# Reading an antibody interface through its substitutions

The starting design is an antibody Fv directed at a DUF1653 domain-containing protein from Candidatus Woesebacteria. All structures and binding outcomes described here are computed, not measured.

Target sequence: MDHSTKKLDQQIAQAIQKVDIGGVYYHYKNSEKFYVVESVGFLEATEEVCVVYRALYDKGIVWVRTLENFIEKIGDTSRFVKVS

Starting Fv: VH: QVQLLESGGKLVKPGGSLRLSCAASGFTLSDYNMIWIRQAPGKGLEWISYIIAGTNYKIYADSLMGRFTISRDNAKNSLYLQMNSLRTEDTAVYYCARLTLIVSEYSDDVYINNHWGQGTLVTVSS VL: DIVMTQSPLSLPVTPGEPASISCRSSQSLLNPDGSNRLEWYLQKPGQSPQLLIYLASNRFSGVPDRFSGSGSGTDFTLKISRVEAEDAGVYYCMQRRRYPSTFGGGTKVEIK

Antibody residues carry H: (heavy chain) or L: (light chain), while target residues have no prefix. Numbering is sequential along each chain.

The Fv sits across the target loop running from Y28 to F34. In CDR-H2, H:Y50, H:I52, H:Y57 and H:I59 cover a hydrophobic patch that includes V24, F34 and L56. CDR-H3 reaches N30 and E32, and CDR-L1 meets Y28 and K29. In CDR-L3, L:R96 and L:R98 form salt bridges with E32 and D76, while L:Y99 rests against Y26 and V83.

Each mutant is built on and compared with the template, the best design so far, beginning with this Fv.

## 1. H:I112V and L:Y99W

With H:I112V in CDR-H3 and L:Y99W in CDR-L3, computed binding goes up, and both enter the template.

The tryptophan keeps the tyrosine's backbone hydrogen bond to Y26 and its packing against Y26 and V83, and also reaches F34. Position H:112 makes no steady contact with either side chain. The larger ring is thus the likelier contributor, though neither substitution is tested alone.

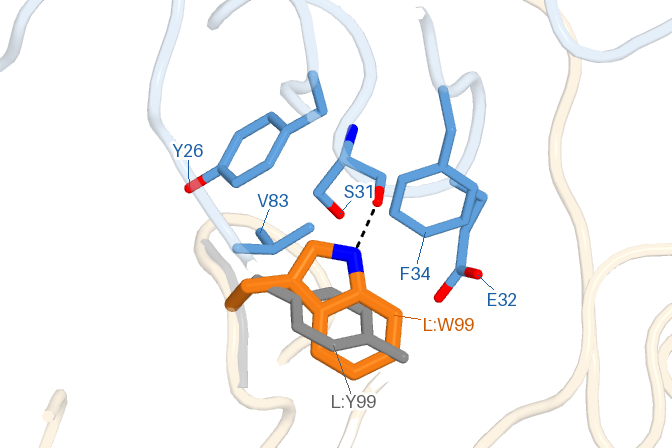
L:Y99W beside Y26, F34 and V83, with the old side chain gray, the new one orange and target residues blue. Only one of the repeated predictions is pictured each time, with dashes for its possible hydrogen bonds; only those that persist from model to model count as bonds in the text.

## 2. H:D108R

Reversing a CDR-H3 charge with H:D108R leaves predicted binding about the same, so the template stands.

The aspartate forms a salt bridge with K33, whereas the arginine finds no lasting partner. That bridge appears to contribute little, as is common for ion pairs exposed to water.

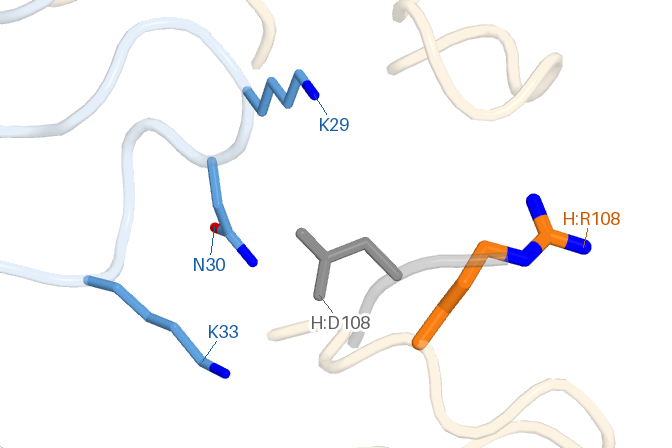
H:D108R with target residues K29, N30 and K33.

## 3. L:S101R

L:S101R, in CDR-L3, is computed to be favorable and is carried forward.

The serine only grazes E32. Arginine forms a salt bridge with it and a hydrogen bond to S31. Its reach and positive charge seem to suit this acidic spot well enough to outweigh losses nearby, including the backbone hydrogen bond from L:W99 to Y26.

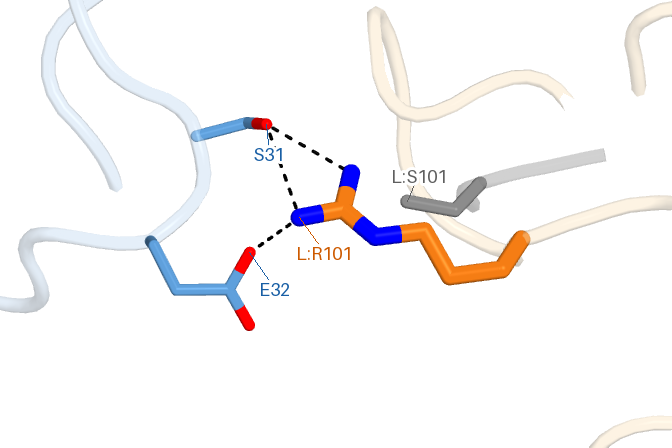
L:S101R next to S31 and E32.

## 4. H:L99M and H:Y111V

The CDR-H3 mutant carrying H:L99M and H:Y111V scores below the template and is set aside.

Both original residues lie against E32. The valine still does, but the methionine hardly reaches it. Looser packing around this glutamate may be the cost, though the pair does not reveal which substitution is responsible.

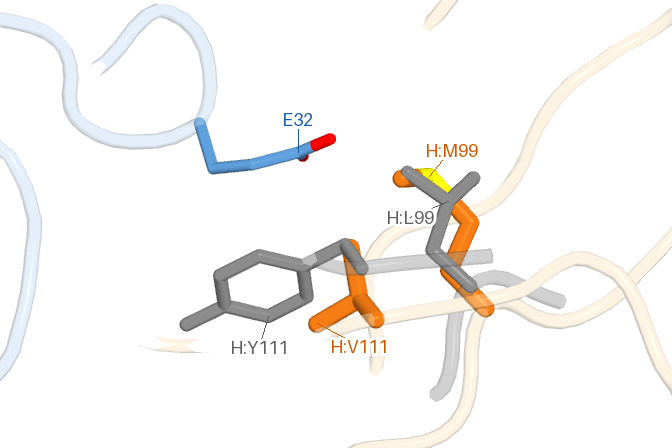
H:Y111V and H:L99M around E32.

## 5. H:Y57F and H:D109E

Combining H:Y57F in CDR-H2 with H:D109E in CDR-H3 makes the modelled interaction stronger, and this mutant becomes the template.

Lacking the hydroxyl, H:F57 keeps V24 and L56 and trades V36 for F34, a natural setting for a nonpolar ring. The longer H:E109 retains the salt bridge to K33 and hydrogen-bonds to N30 through its side chain, where the aspartate used its backbone. H:T55 also gains a hydrogen bond to the L56 backbone. Either substitution could account for the gain.

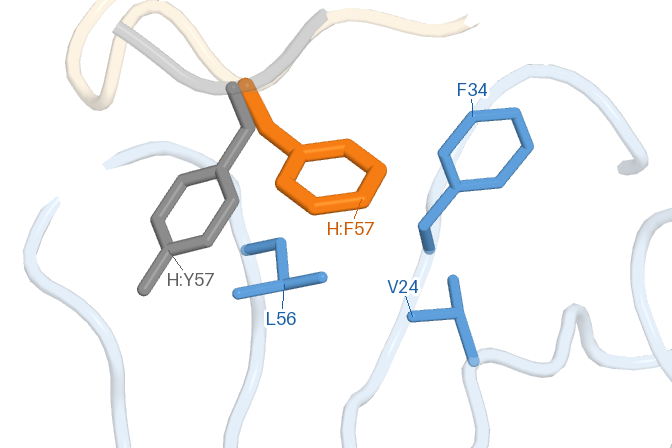
H:Y57F near V24, F34 and L56, with the old binder laid onto the new pose.

## 6. H:Y50W and L:R101V

H:Y50W in CDR-H2, together with L:R101V, gives a far poorer predicted binder. Neither is kept.

The tryptophan packs against E32 and F34 but lacks the tyrosine's hydrogen bonds to E32. Valine gives up the arginine's bonds to S31 and E32, and the Fv shifts on the target. Losing the arginine probably matters, given mutant 3, and the bulkier ring may add to the disturbance.

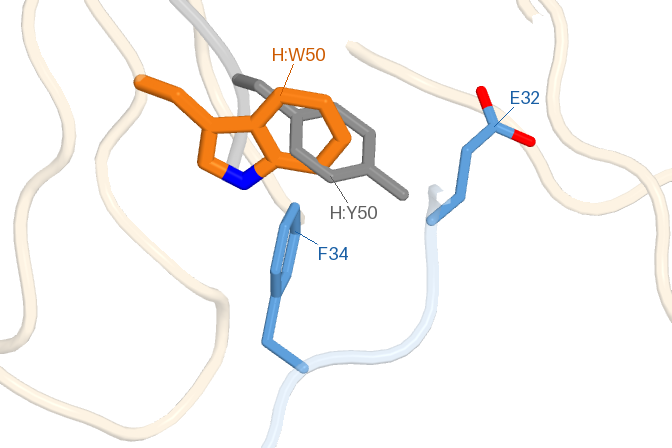
H:Y50W alongside E32 and F34.

## 7. L:R98H

Computed binding goes down sharply with L:R98H in CDR-L3, so the arginine stays.

In this template, L:R98 hydrogen-bonds to Y26 and T77. Histidine keeps the bond to Y26 and packs against it, but misses T77. Elsewhere, L:N31 loses its bond to the Y28 backbone and CDR-H2 loosens. The ring may fit poorly here, although the local contacts do not fully explain so large a drop.

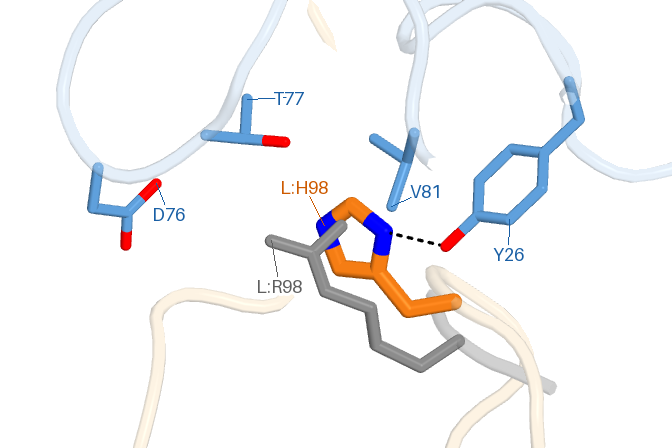
L:R98H among Y26, D76, T77 and V81.

## 8. L:R97L and L:R98K

The neighboring CDR-L3 substitutions L:R97L and L:R98K are computed to be unfavorable together, and the template is unchanged.

Leucine loses the arginine's salt bridge to D76 and backbone hydrogen bond to Y26. Lysine preserves the charge at L:98 but only brushes Y26, without the hydrogen bonds to Y26 and T77. This stretch of the loop appears less firmly held.

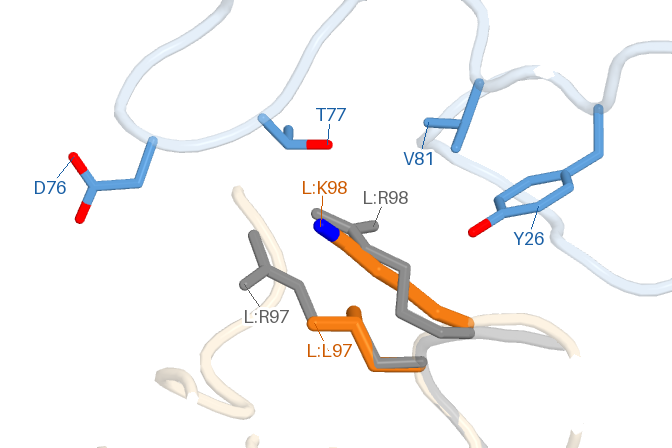
L:R97L and L:R98K near Y26, D76, T77 and V81.

## 9. L:R97L

On its own, L:R97L also scores below the template and is dropped.

The backbone hydrogen bond to Y26 survives this time, but the D76 salt bridge disappears, as does the bond from L:N31 to Y28. A greasy side chain seems ill suited beside the aspartate, and the decline in mutant 8 need not have come from the lysine.

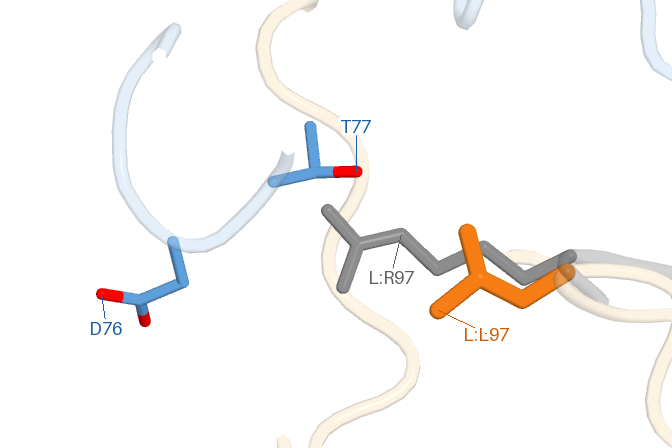
L:R97L facing D76 and T77.

## 10. H:T55I and L:R96L

With H:T55I in CDR-H2 and L:R96L in CDR-L3, the modelled interaction gets much weaker. The template keeps its own residues.

Isoleucine still touches L56, but has no hydroxyl to bond with its backbone and loses the packing against Y57. Leucine retains the backbone hydrogen bond to S31 but cannot form the salt bridge to E32. Each removes a polar anchor, so either or both could be responsible.

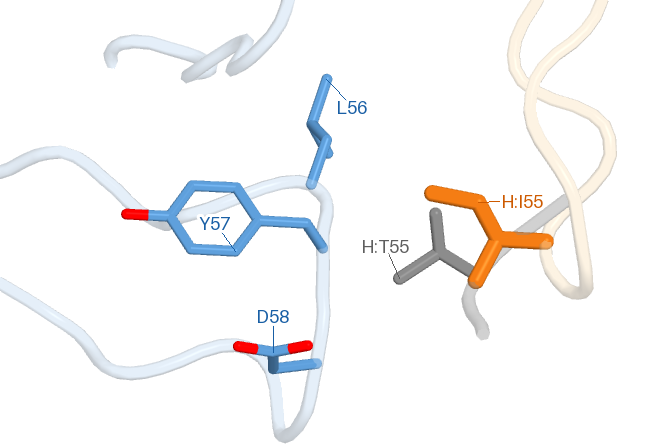
H:T55I beside L56, Y57 and D58.

## 11. H:Y50N and H:I52V

Shrinking two CDR-H2 side chains with H:Y50N and H:I52V yields a better predicted binder, which takes over as the template.

The asparagine scarcely meets E32, giving up the tyrosine's hydrogen bonds and its packing on F34. Valine contacts F34 and Y57 just as isoleucine does, and L:W99 now packs against E32. Relief of crowding is one possibility, but the contacts offer no clear explanation.

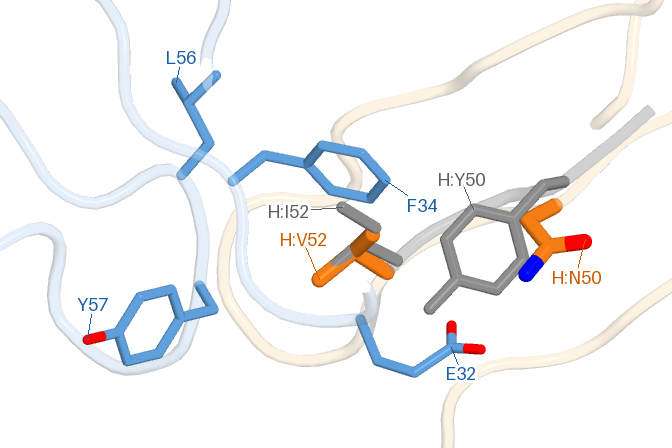
H:I52V and H:Y50N with E32, F34, L56 and Y57.

## 12. H:N33D and H:D108N

H:N33D in CDR-H1, paired with H:D108N in CDR-H3, scores about level with the template and is not adopted.

Where the asparagine lightly touches E32, the aspartate brings a like charge close to it. Position H:108 has no steady contact before or after. H:E109 loses its salt bridge to K33 while H:Y111 gains a hydrogen bond there, so small effects may cancel.

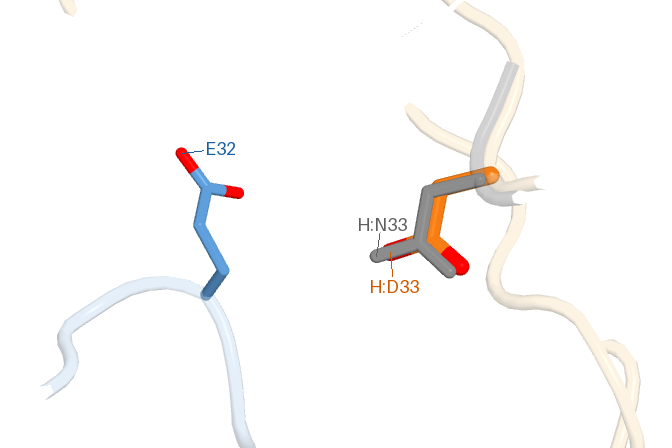
H:N33D close to E32.

## 13. H:G54R and L:R101S

H:G54R in CDR-H2, with the reversion L:R101S, is computed to be strongly unfavorable. Both are discarded.

The new arginine forms a salt bridge with D58, which the glycine hardly touches, but neighboring H:T55 loses its bond to the L56 backbone. Serine at L:101 forfeits the bonds to S31 and E32. The new bridge evidently does not make up for these losses, and replacing a flexible glycine may carry its own cost.

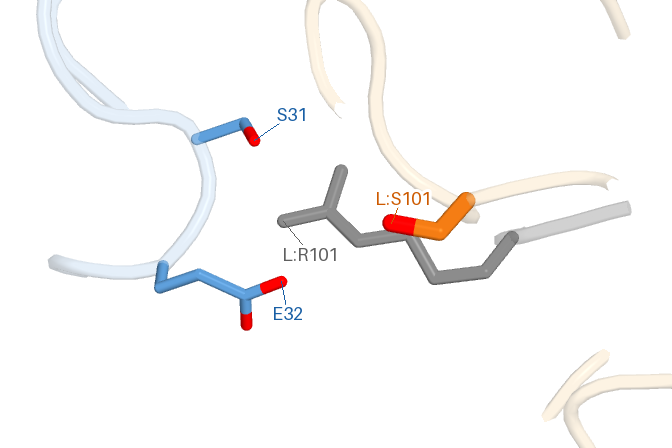
L:R101S with target residues S31 and E32.

## 14. L:R97Q and L:R98L

Computed binding holds roughly steady with L:R97Q and L:R98L, and the template remains as it is.

Glutamine keeps the backbone hydrogen bond to Y26 but loses the D76 salt bridge. Leucine replaces the L:98 hydrogen bond to Y26 with glancing contact at Y26 and V81. Neither arginine is therefore indispensable in this template. Polar glutamine may suit L:97 better than leucine does, though the template has changed since mutant 9.

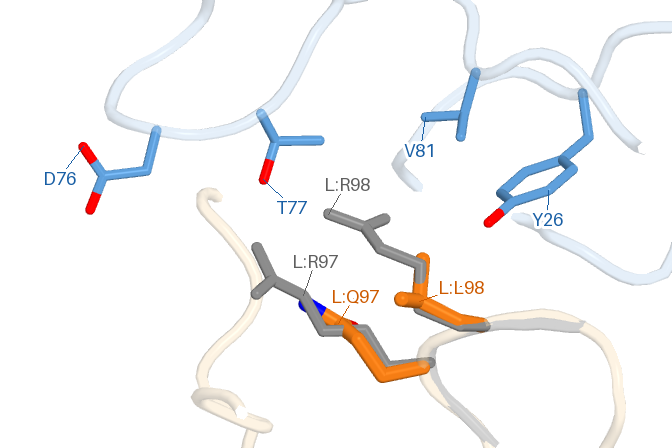
L:R97Q and L:R98L amid Y26, D76, T77 and V81.

## 15. H:I59L

The CDR-H2 substitution H:I59L makes little difference to predicted binding and is not carried forward.

Both isomers pack against F34, and leucine also reaches V83. The patch seems to accept either hydrophobic shape, with no evident reward for the extra contact.

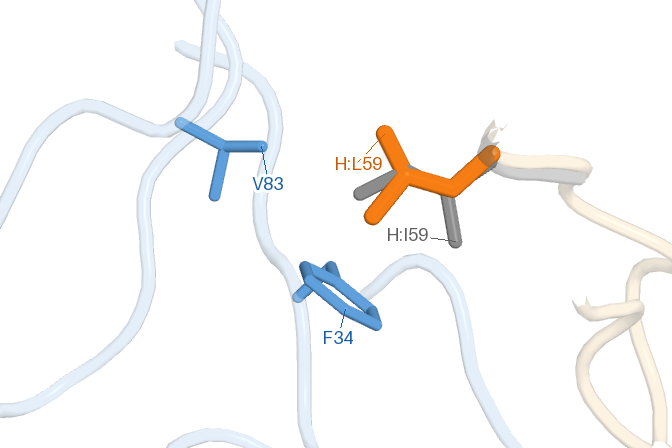
H:I59L against F34 and V83.

## 16. L:R98T and L:R101N

A mutant with L:R98T and L:R101N scores far below the template, which is retained.

Threonine is too short to keep the hydrogen bond to Y26, and asparagine makes only faint contact with E32, losing the salt bridge and the bond to S31. Since L:98 tolerates a change in mutant 14, L:101 is the likelier cause.

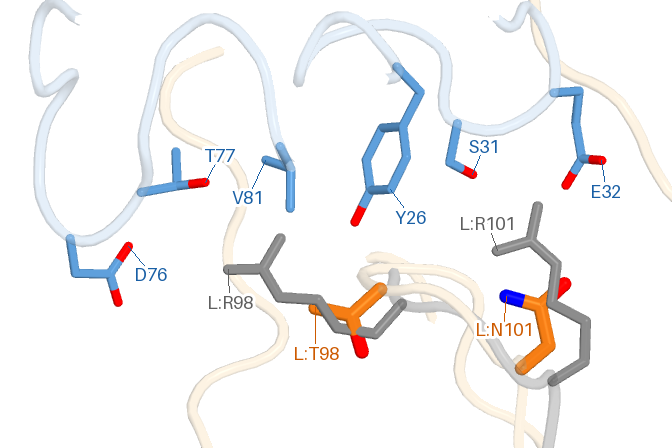
L:R98T and L:R101N with Y26, S31, E32, D76, T77 and V81.

## 17. L:W99P

The modelled interaction gets weaker with L:W99P, so the tryptophan stays.

Proline packs against Y26, S31 and F34, but loses E32, V83 and the hydrogen bond to the S31 backbone. L:R97 also loses its backbone bond to Y26. The small ring covers less surface, and its rigidity may reshape the loop.

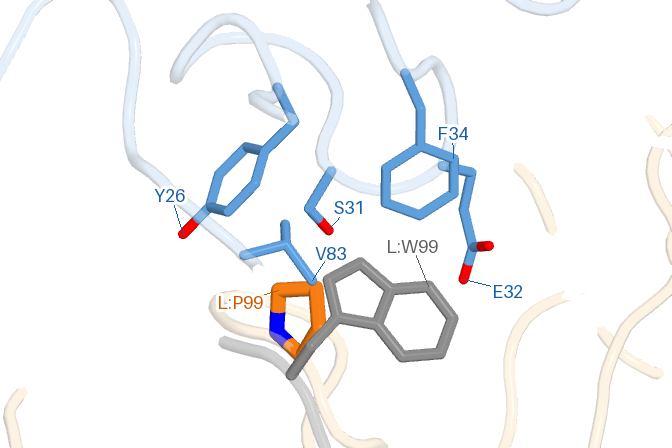
L:W99P surrounded by Y26, S31, E32, F34 and V83.

## The resulting design

The best design is mutant 11, a far better predicted binder than the starting Fv, with a confidently modelled interface. It carries H:Y50N, H:I52V, H:Y57F, H:D109E, H:I112V, L:Y99W and L:S101R.

Final Fv: VH: QVQLLESGGKLVKPGGSLRLSCAASGFTLSDYNMIWIRQAPGKGLEWISNIVAGTNFKIYADSLMGRFTISRDNAKNSLYLQMNSLRTEDTAVYYCARLTLIVSEYSDEVYVNNHWGQGTLVTVSS VL: DIVMTQSPLSLPVTPGEPASISCRSSQSLLNPDGSNRLEWYLQKPGQSPQLLIYLASNRFSGVPDRFSGSGSGTDFTLKISRVEAEDAGVYYCMQRRRWPRTFGGGTKVEIK

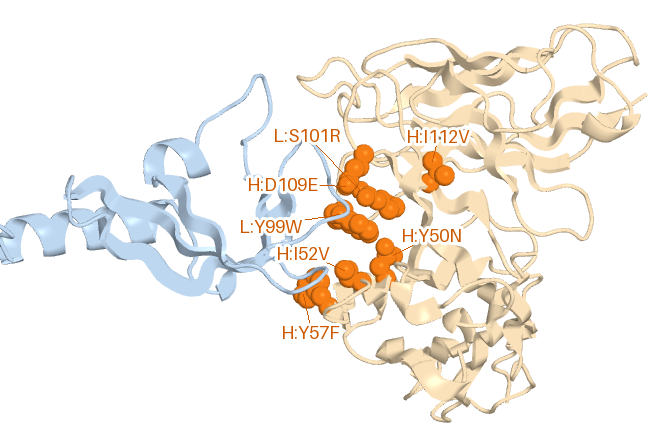
The final complex, with the target pale blue, the binder pale orange and side chains that differ from the start as orange spheres.

## What this target wants

The predictions favor long, positively charged side chains at S31 and E32. L:R101 has the clearest support: introducing it alone helps, and every mutant that removes it is a much poorer predicted binder. L:R96 also pairs with E32, while H:L99 and H:Y111 pack against it.

They also favor a large aromatic at L:99, spanning Y26, F34 and V83, and nonpolar residues at H:52, H:57 and H:59 around F34. A small residue at H:50 works alongside H:V52. At the edges, the favored design has the H:T55 hydroxyl on the L56 backbone and acidic H:E109 at N30 and K33, though neither is tested alone.

The predictions argue against leucine at L:97, histidine at L:98, proline at L:99 and short, neutral residues at L:101. Positions H:108 and H:59 tolerate the changes tried, and the salt bridges to K33 and D76 appear less important than keeping an arginine at L:101 within reach of E32.